The target is a ubiquitin-like domain-containing protein from Archaea.

Target sequence: MKIRIVPAVGGGAPIELEVSPNATIGAIRTKVSAMKKLPPDTTRLTYKGRALKDTETLQSLGVQDGDKLVLITRTVGGYGRGRGIC

Starting minibinder sequence: SARLKRRLRRIVRRIARIAPNAKEFYEEAIAGLDEQPDEALRIARIISQNILVNFKRAGGSLRLFRRLRRLLREFLRVFRRAVRAVRRAKQ

All structures and outcomes described here are computed predictions, and none has been checked by experiment.

The first variant carries F25I and A31G in binder helix 2. In the starting design, which is the first incumbent, F25 rests against target V6, P7, A8, V9 and V70, while A31 grazes target K48 and G49. Put simply, the pair is predicted to make the binder stick less tightly. I25 loses target P7 and V9, and binder E28 loses its hydrogen bonds, which may outweigh a new salt bridge from binder E24 to target R4.

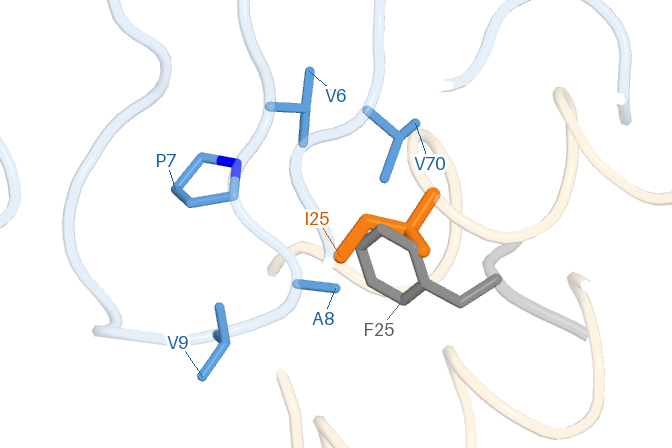
F25I beside target V6, P7, A8, V9 and V70, with the old side chain gray, the new one orange and target residues blue. In every panel, a dashed line is a polar contact in that particular model; some don't hold up in repeat predictions, and the text doesn't count them.

N50I, in helix 3, replaces an asparagine that lies against target V9 and hydrogen-bonds to its backbone. Swap it in and the predicted binding ends up far weaker. The variant cannot be placed reliably on the target. A branched, nonpolar side chain plausibly suits a site next to polar backbone groups much less well than an amide does.

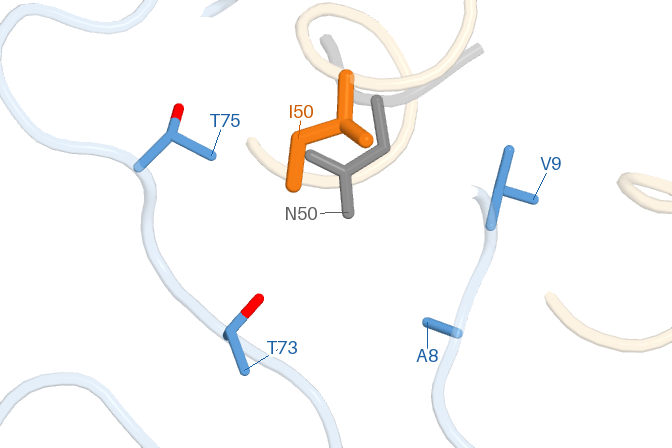
N50I laid onto the earlier design's pose, with target A8, V9, T73 and T75.

E24D shortens a helix 2 glutamate paired with target K68, and E39V replaces a helix 3 glutamate that pairs with target R44 and touches A51. With these swaps, the modelled association deteriorates sharply. No dependable binding mode emerges. Disturbing two salt bridges at once could be responsible, although the share of each swap is unknown.

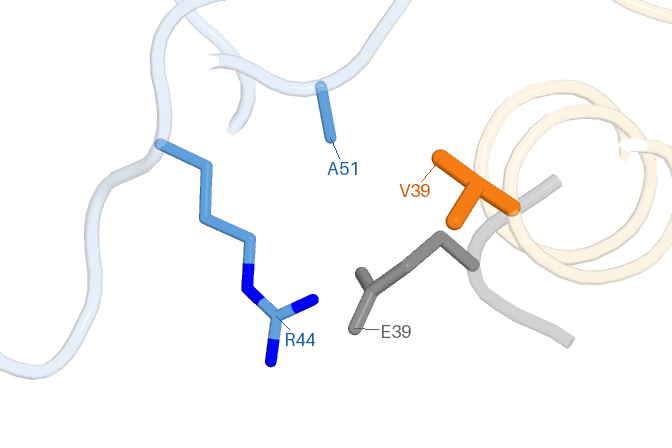
E39V with target R44 and A51.

A22L in helix 2 and I51V in helix 3 both border target V9, which A22 brushes and I51 presses against. The pair, compared with the incumbent, is predicted to reduce affinity greatly. The bound arrangement is uncertain, but adding bulk on one side of this valine while removing it on another may spoil the fit around it.

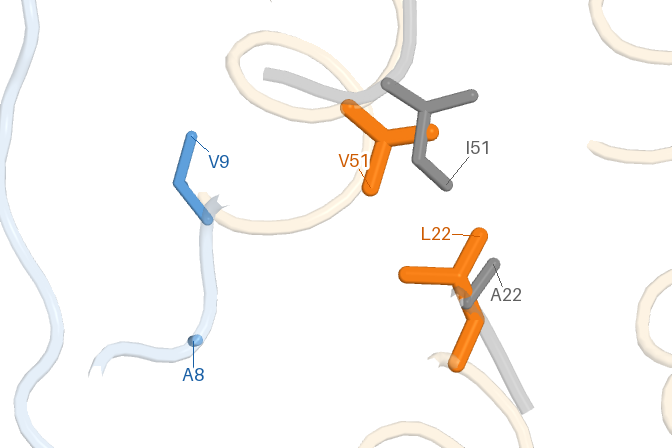
I51V and A22L with target A8 and V9.

E28Q neutralizes a helix 2 glutamate that hydrogen-bonds to target T46 and the backbone of G49, and lies against both residues and V70. This variant is expected to bind far less strongly. Its position on the target is unresolved. Because glutamine is nearly the same size, the result suggests that the carboxylate itself matters, through its charge or its two hydrogen-bond-accepting oxygens.

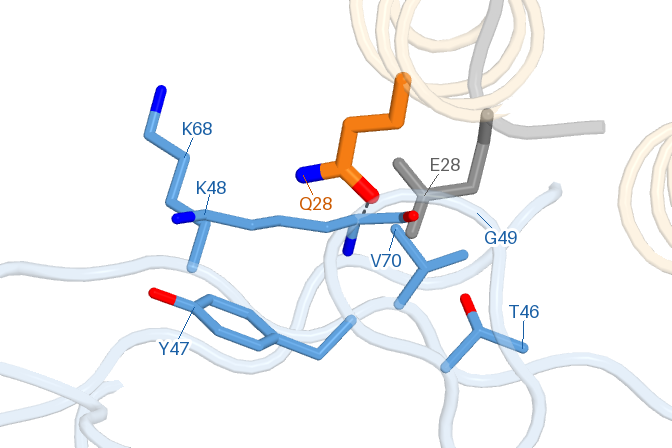
E28Q among target T46, Y47, K48, G49, K68 and V70.

N21I changes a helix 2 residue that only skims target V9. In short, the swap is predicted to make the binder hold on much less tightly. No trustworthy complex results, and so marginal an original contact does not explain the loss. The asparagine may instead support the local shape of the binder.

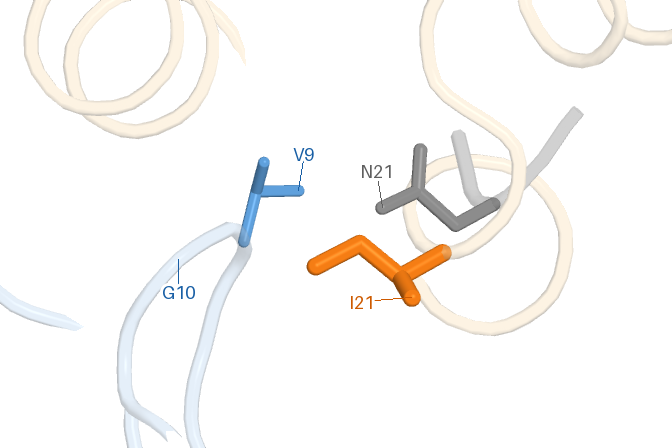
N21I near target V9 and G10.

E35D shortens a binder loop residue lying against target R50, while L52R puts a charge where helix 3 meets target Y79 and I85. Swap in both and the design ends up a weaker binder in the prediction. D35 forms a salt bridge with target R50, but R52 finds no stable partner and binder R73 lets go of target G84. The lost packing near the target's C-terminus may cost more than the salt bridge returns, though neither swap is tested alone.

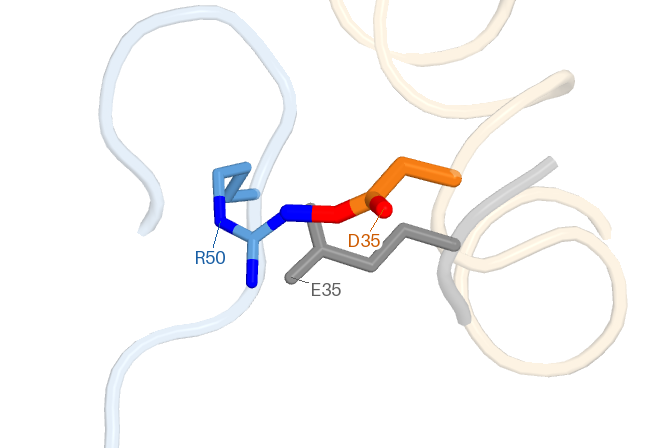
E35D with target R50.

L76Y enlarges a helix 4 leucine that touches target C86. With L76Y, the computed association seems to deteriorate. The tyrosine makes no lasting contact and binder R73 loses its hydrogen bond to target G84, although binder N21 and N50 gain packing on target V9 and T75, respectively. The ring may fit poorly beside the end of the target chain.

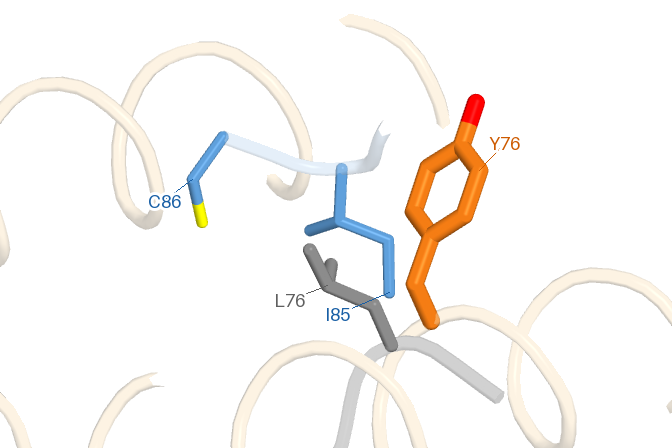
L76Y with target I85 and C86.

F25Y adds a hydroxyl to the ring that covers target V6 through V9 and V70. It comes with R73E, which reverses the charge of a helix 4 residue hydrogen-bonded to the backbone of target G84. Relative to the incumbent, the pair is predicted to reduce affinity. The new contacts cannot be assigned with confidence, and either a partly buried hydroxyl or the charge reversal could be the cause.

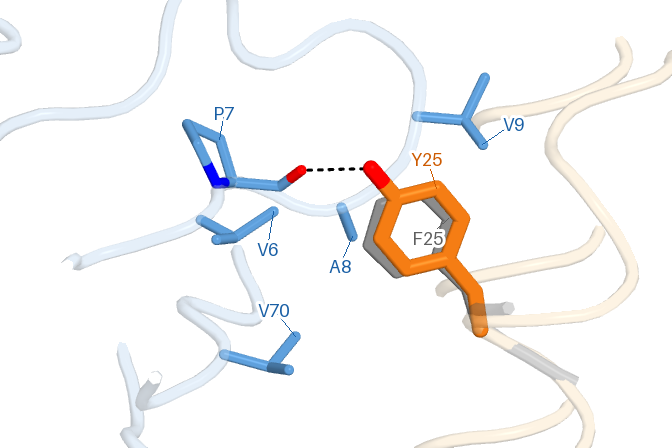
F25Y with target V6, P7, A8, V9 and V70.

F25W places a larger ring at that same nonpolar patch, and A31L extends the alanine that just reaches target K48 and G49. This variant is predicted to bind more strongly, and it becomes the incumbent. W25 touches only target A8 and V9, L31 settles against target K48, and binder N50 gives up its hydrogen bond to the V9 backbone. Leucine lying along the hydrocarbon part of the lysine is a plausible source of the gain, but the two swaps cannot be separated.

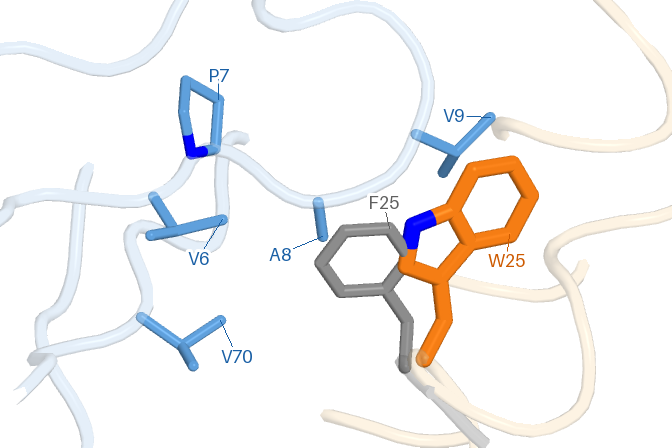
F25W with target V6, P7, A8, V9 and V70.

On this background, E28Q is combined with Q36S. Binder E28 still hydrogen-bonds to target T46 and G49, while loop residue Q36 lies on target R50 and A51 and bonds to the A51 backbone. Put simply, the swaps are predicted to make the binder stick far less tightly. No reliable placement is found. E28Q alone has a similar effect on the starting design, so any added cost of the short serine is hidden.

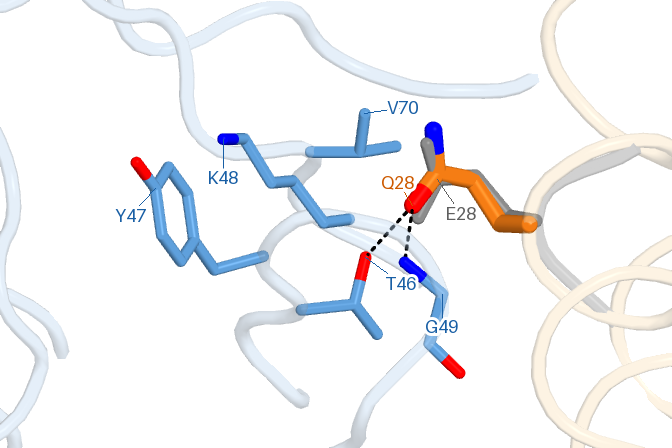
E28Q with target T46, Y47, K48, G49 and V70.

W25P removes the large ring from target A8 and V9, and N54D adds a charge at a helix 3 position in faint contact with target V9 and G10. Swap in both and the predicted binding ends up stronger, so both are carried forward. P25 keeps the contacts with target A8 and V9, while D54 only grazes V9. The contacts do not explain the gain, but they suggest that a compact nonpolar ring can serve this target loop without being aromatic.

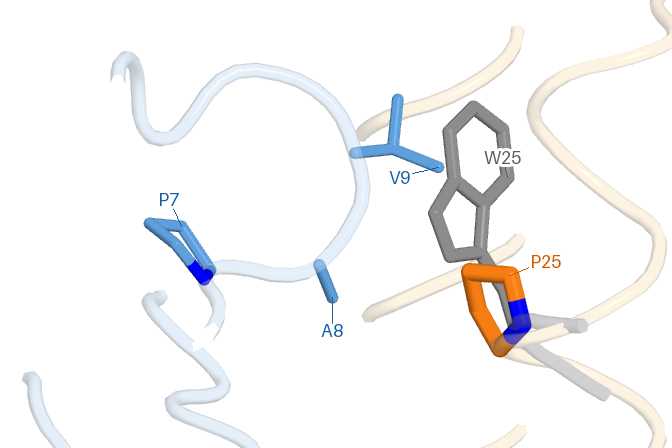
W25P with target P7, A8 and V9.

I46R replaces a helix 3 isoleucine seated on target I72 and R74, and L76Q replaces a leucine that now touches target I85. With this pair, the modelled association worsens greatly. The complex is too uncertain to show new contacts. An arginine at 46 would bring positive charge near target R44 and R74, making repulsion a likely factor, though L76Q may also contribute.

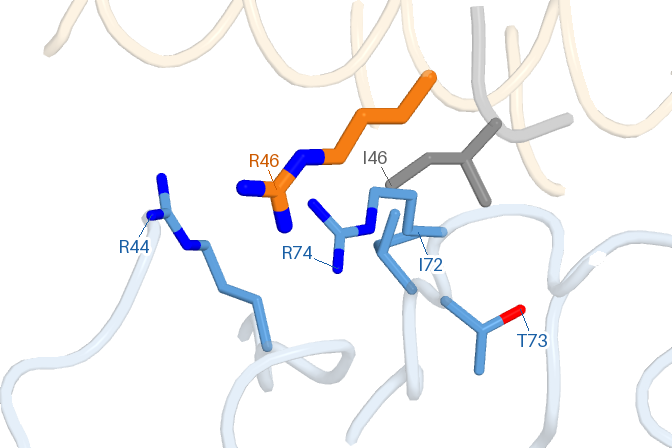
I46R with target R44, I72, T73 and R74.

I46V trims a single carbon from the same isoleucine on target I72 and R74. Compared with the incumbent, it is predicted to lower affinity by a large margin. V46 retains target I72 but no longer reaches R74, while binder L72 picks up target I85. Since valine is also nonpolar and branched, the site appears to depend on being fully filled.

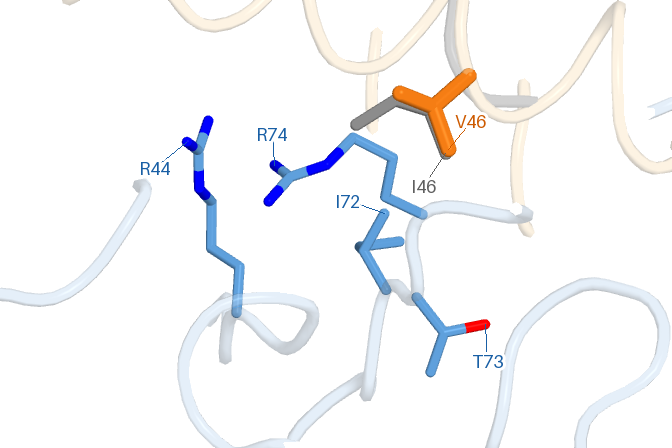
I46V with target R44, I72, T73 and R74.

L72Q puts a polar side chain in helix 4, where the binder's leucine makes only glancing contact with target I85. The L72Q variant is expected to bind more strongly and takes over as the incumbent. Q72 has no persistent target contact, binder L52 leaves target I85, and binder R80 loses its hydrogen bond to target C86. These losses do not account for an improvement, but they imply that those particular contacts with the target's tail are dispensable.

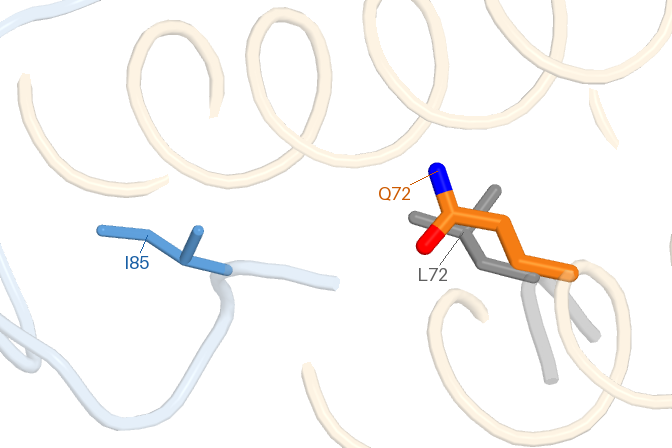
L72Q with target I85.

I47M and I51M exchange two helix 3 isoleucines, which rest on target I72 and V9, respectively. In plain terms, the methionines are predicted to loosen binding greatly. M47 reaches target A8 as well as I72, and binder E24 pairs with target K68, but M51 scarcely meets target V9 and binder P25 loses it. The longer, more flexible side chains seem to undo the close fit around that valine.

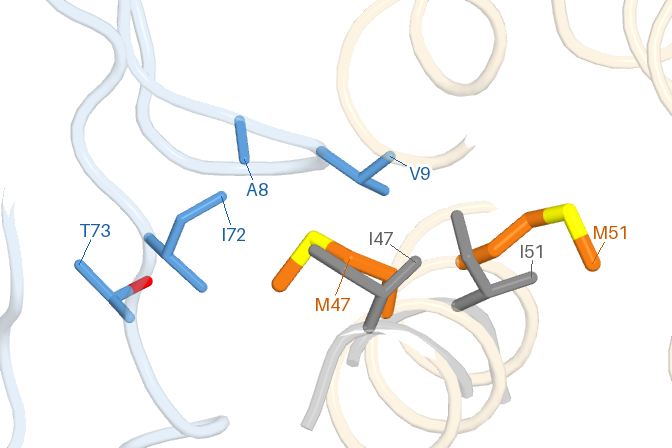
I47M and I51M with target A8, V9, I72 and T73.

E28V replaces the glutamate that hydrogen-bonds to target T46 and the G49 backbone and also touches V70. Swap in valine and the design ends up with weaker predicted binding. V28 still lies against target T46 and V70 but cannot form the hydrogen bonds, and binder I43 loses contact with target R44. As with glutamine, the missing carboxylate is the likely cause, and nonpolar packing does not appear to replace it.

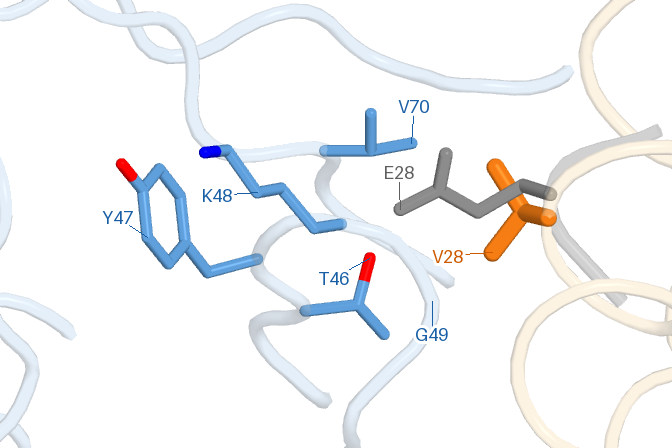
E28V with target T46, Y47, K48, G49 and V70.

L31D puts an acid in place of the leucine on target K48, and E39S shortens a glutamate that now rests on target A51. With these swaps, the computed association falls off steeply. The binder shifts: D31 hardly reaches target K48, S39 bonds to the target G49 backbone, and binder E24 engages target R4, V6 and K68. Meanwhile, binder P25 loses target V9 and binder E28 loses target T46. The new contacts apparently cannot make up for these two.

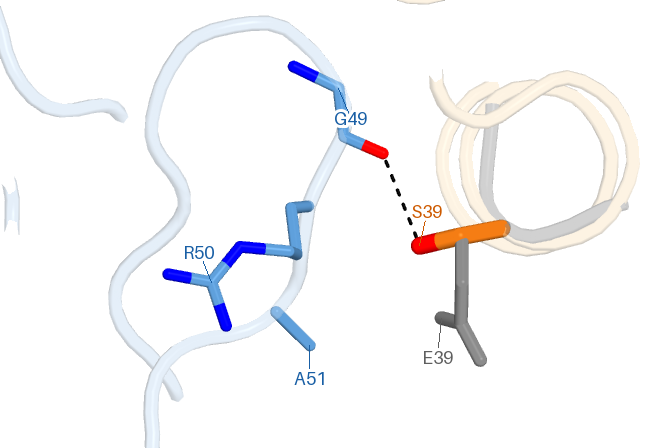
E39S with target G49, R50 and A51, the old binder laid onto the new pose.

N50T and I51L alter helix 3 neighbors that both touch target V9, with N50 also hydrogen-bonded to the backbone of target T73. Against the incumbent, the pair is predicted to reduce affinity greatly. All of those contacts persist, T50 adds target T75 and binder E24 pairs with target K68, while binder I43 loses target R44. The contacts offer little explanation, although exact side-chain shape around V9 may matter.

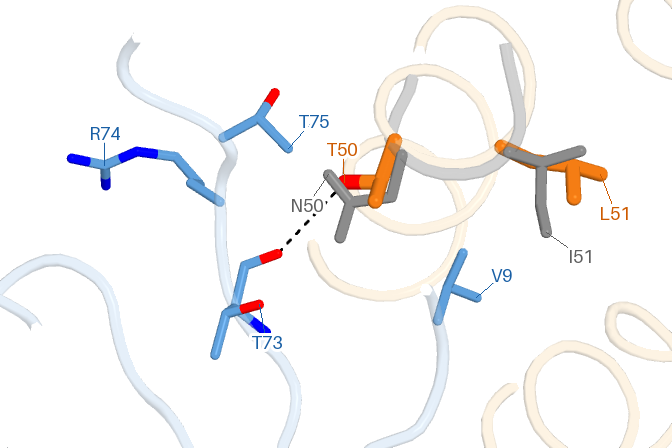
N50T and I51L with target V9, T73, R74 and T75.

The best design overall differs from the start by F25P, A31L, N54D and L72Q. It is predicted to bind far better than the start, and its interface is modelled with confidence.

Final sequence: SARLKRRLRRIVRRIARIAPNAKEPYEEAILGLDEQPDEALRIARIISQNILVDFKRAGGSLRLFRRLRRLQREFLRVFRRAVRAVRRAKQ

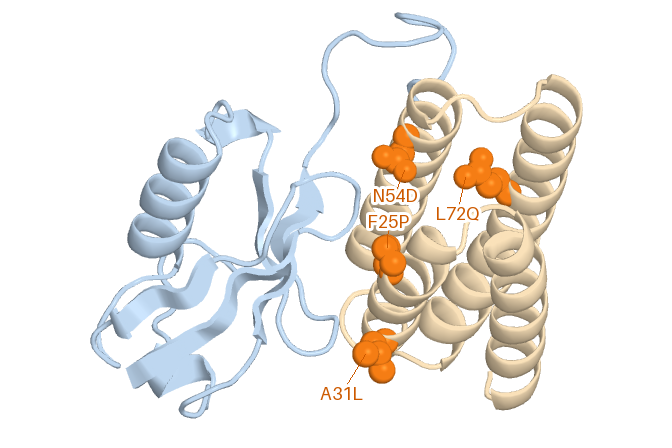
The whole final complex, with the target pale blue, the binder pale orange and side chains that differ from the start as orange spheres.

The predictions favor a binder that closely surrounds target V9 and covers target I72. At binder position 25, this means a side chain touching both target A8 and V9, for which proline is enough. In helix 3, it means isoleucines at 43, 46 and 47 against target I72, and at 51 against V9. The evidence is most direct at 46, since 47 and 51 change only in paired swaps and 43 is never varied.

The favored polar residues are binder E28, whose carboxylate meets target T46 and the G49 backbone, binder N50 beside the target backbone, and binder N21, despite its minimal contact. The best design also sets L31 against target K48, E35 against R50, and Q36 and E39 against A51, though their individual contributions are unresolved.

The predictions argue against neutralizing binder E28, shortening I46, placing isoleucine at 21 or 50, or placing tyrosine at 76. Paired swaps also caution against positive charge near target R44 and R74, and against reshaping binder I51. Extra salt bridges do not rescue the variants that gain them, and contacts with the target's tail appear less valuable than the fit at V9, T46 and I72, with glutamine preferred to leucine at binder position 72.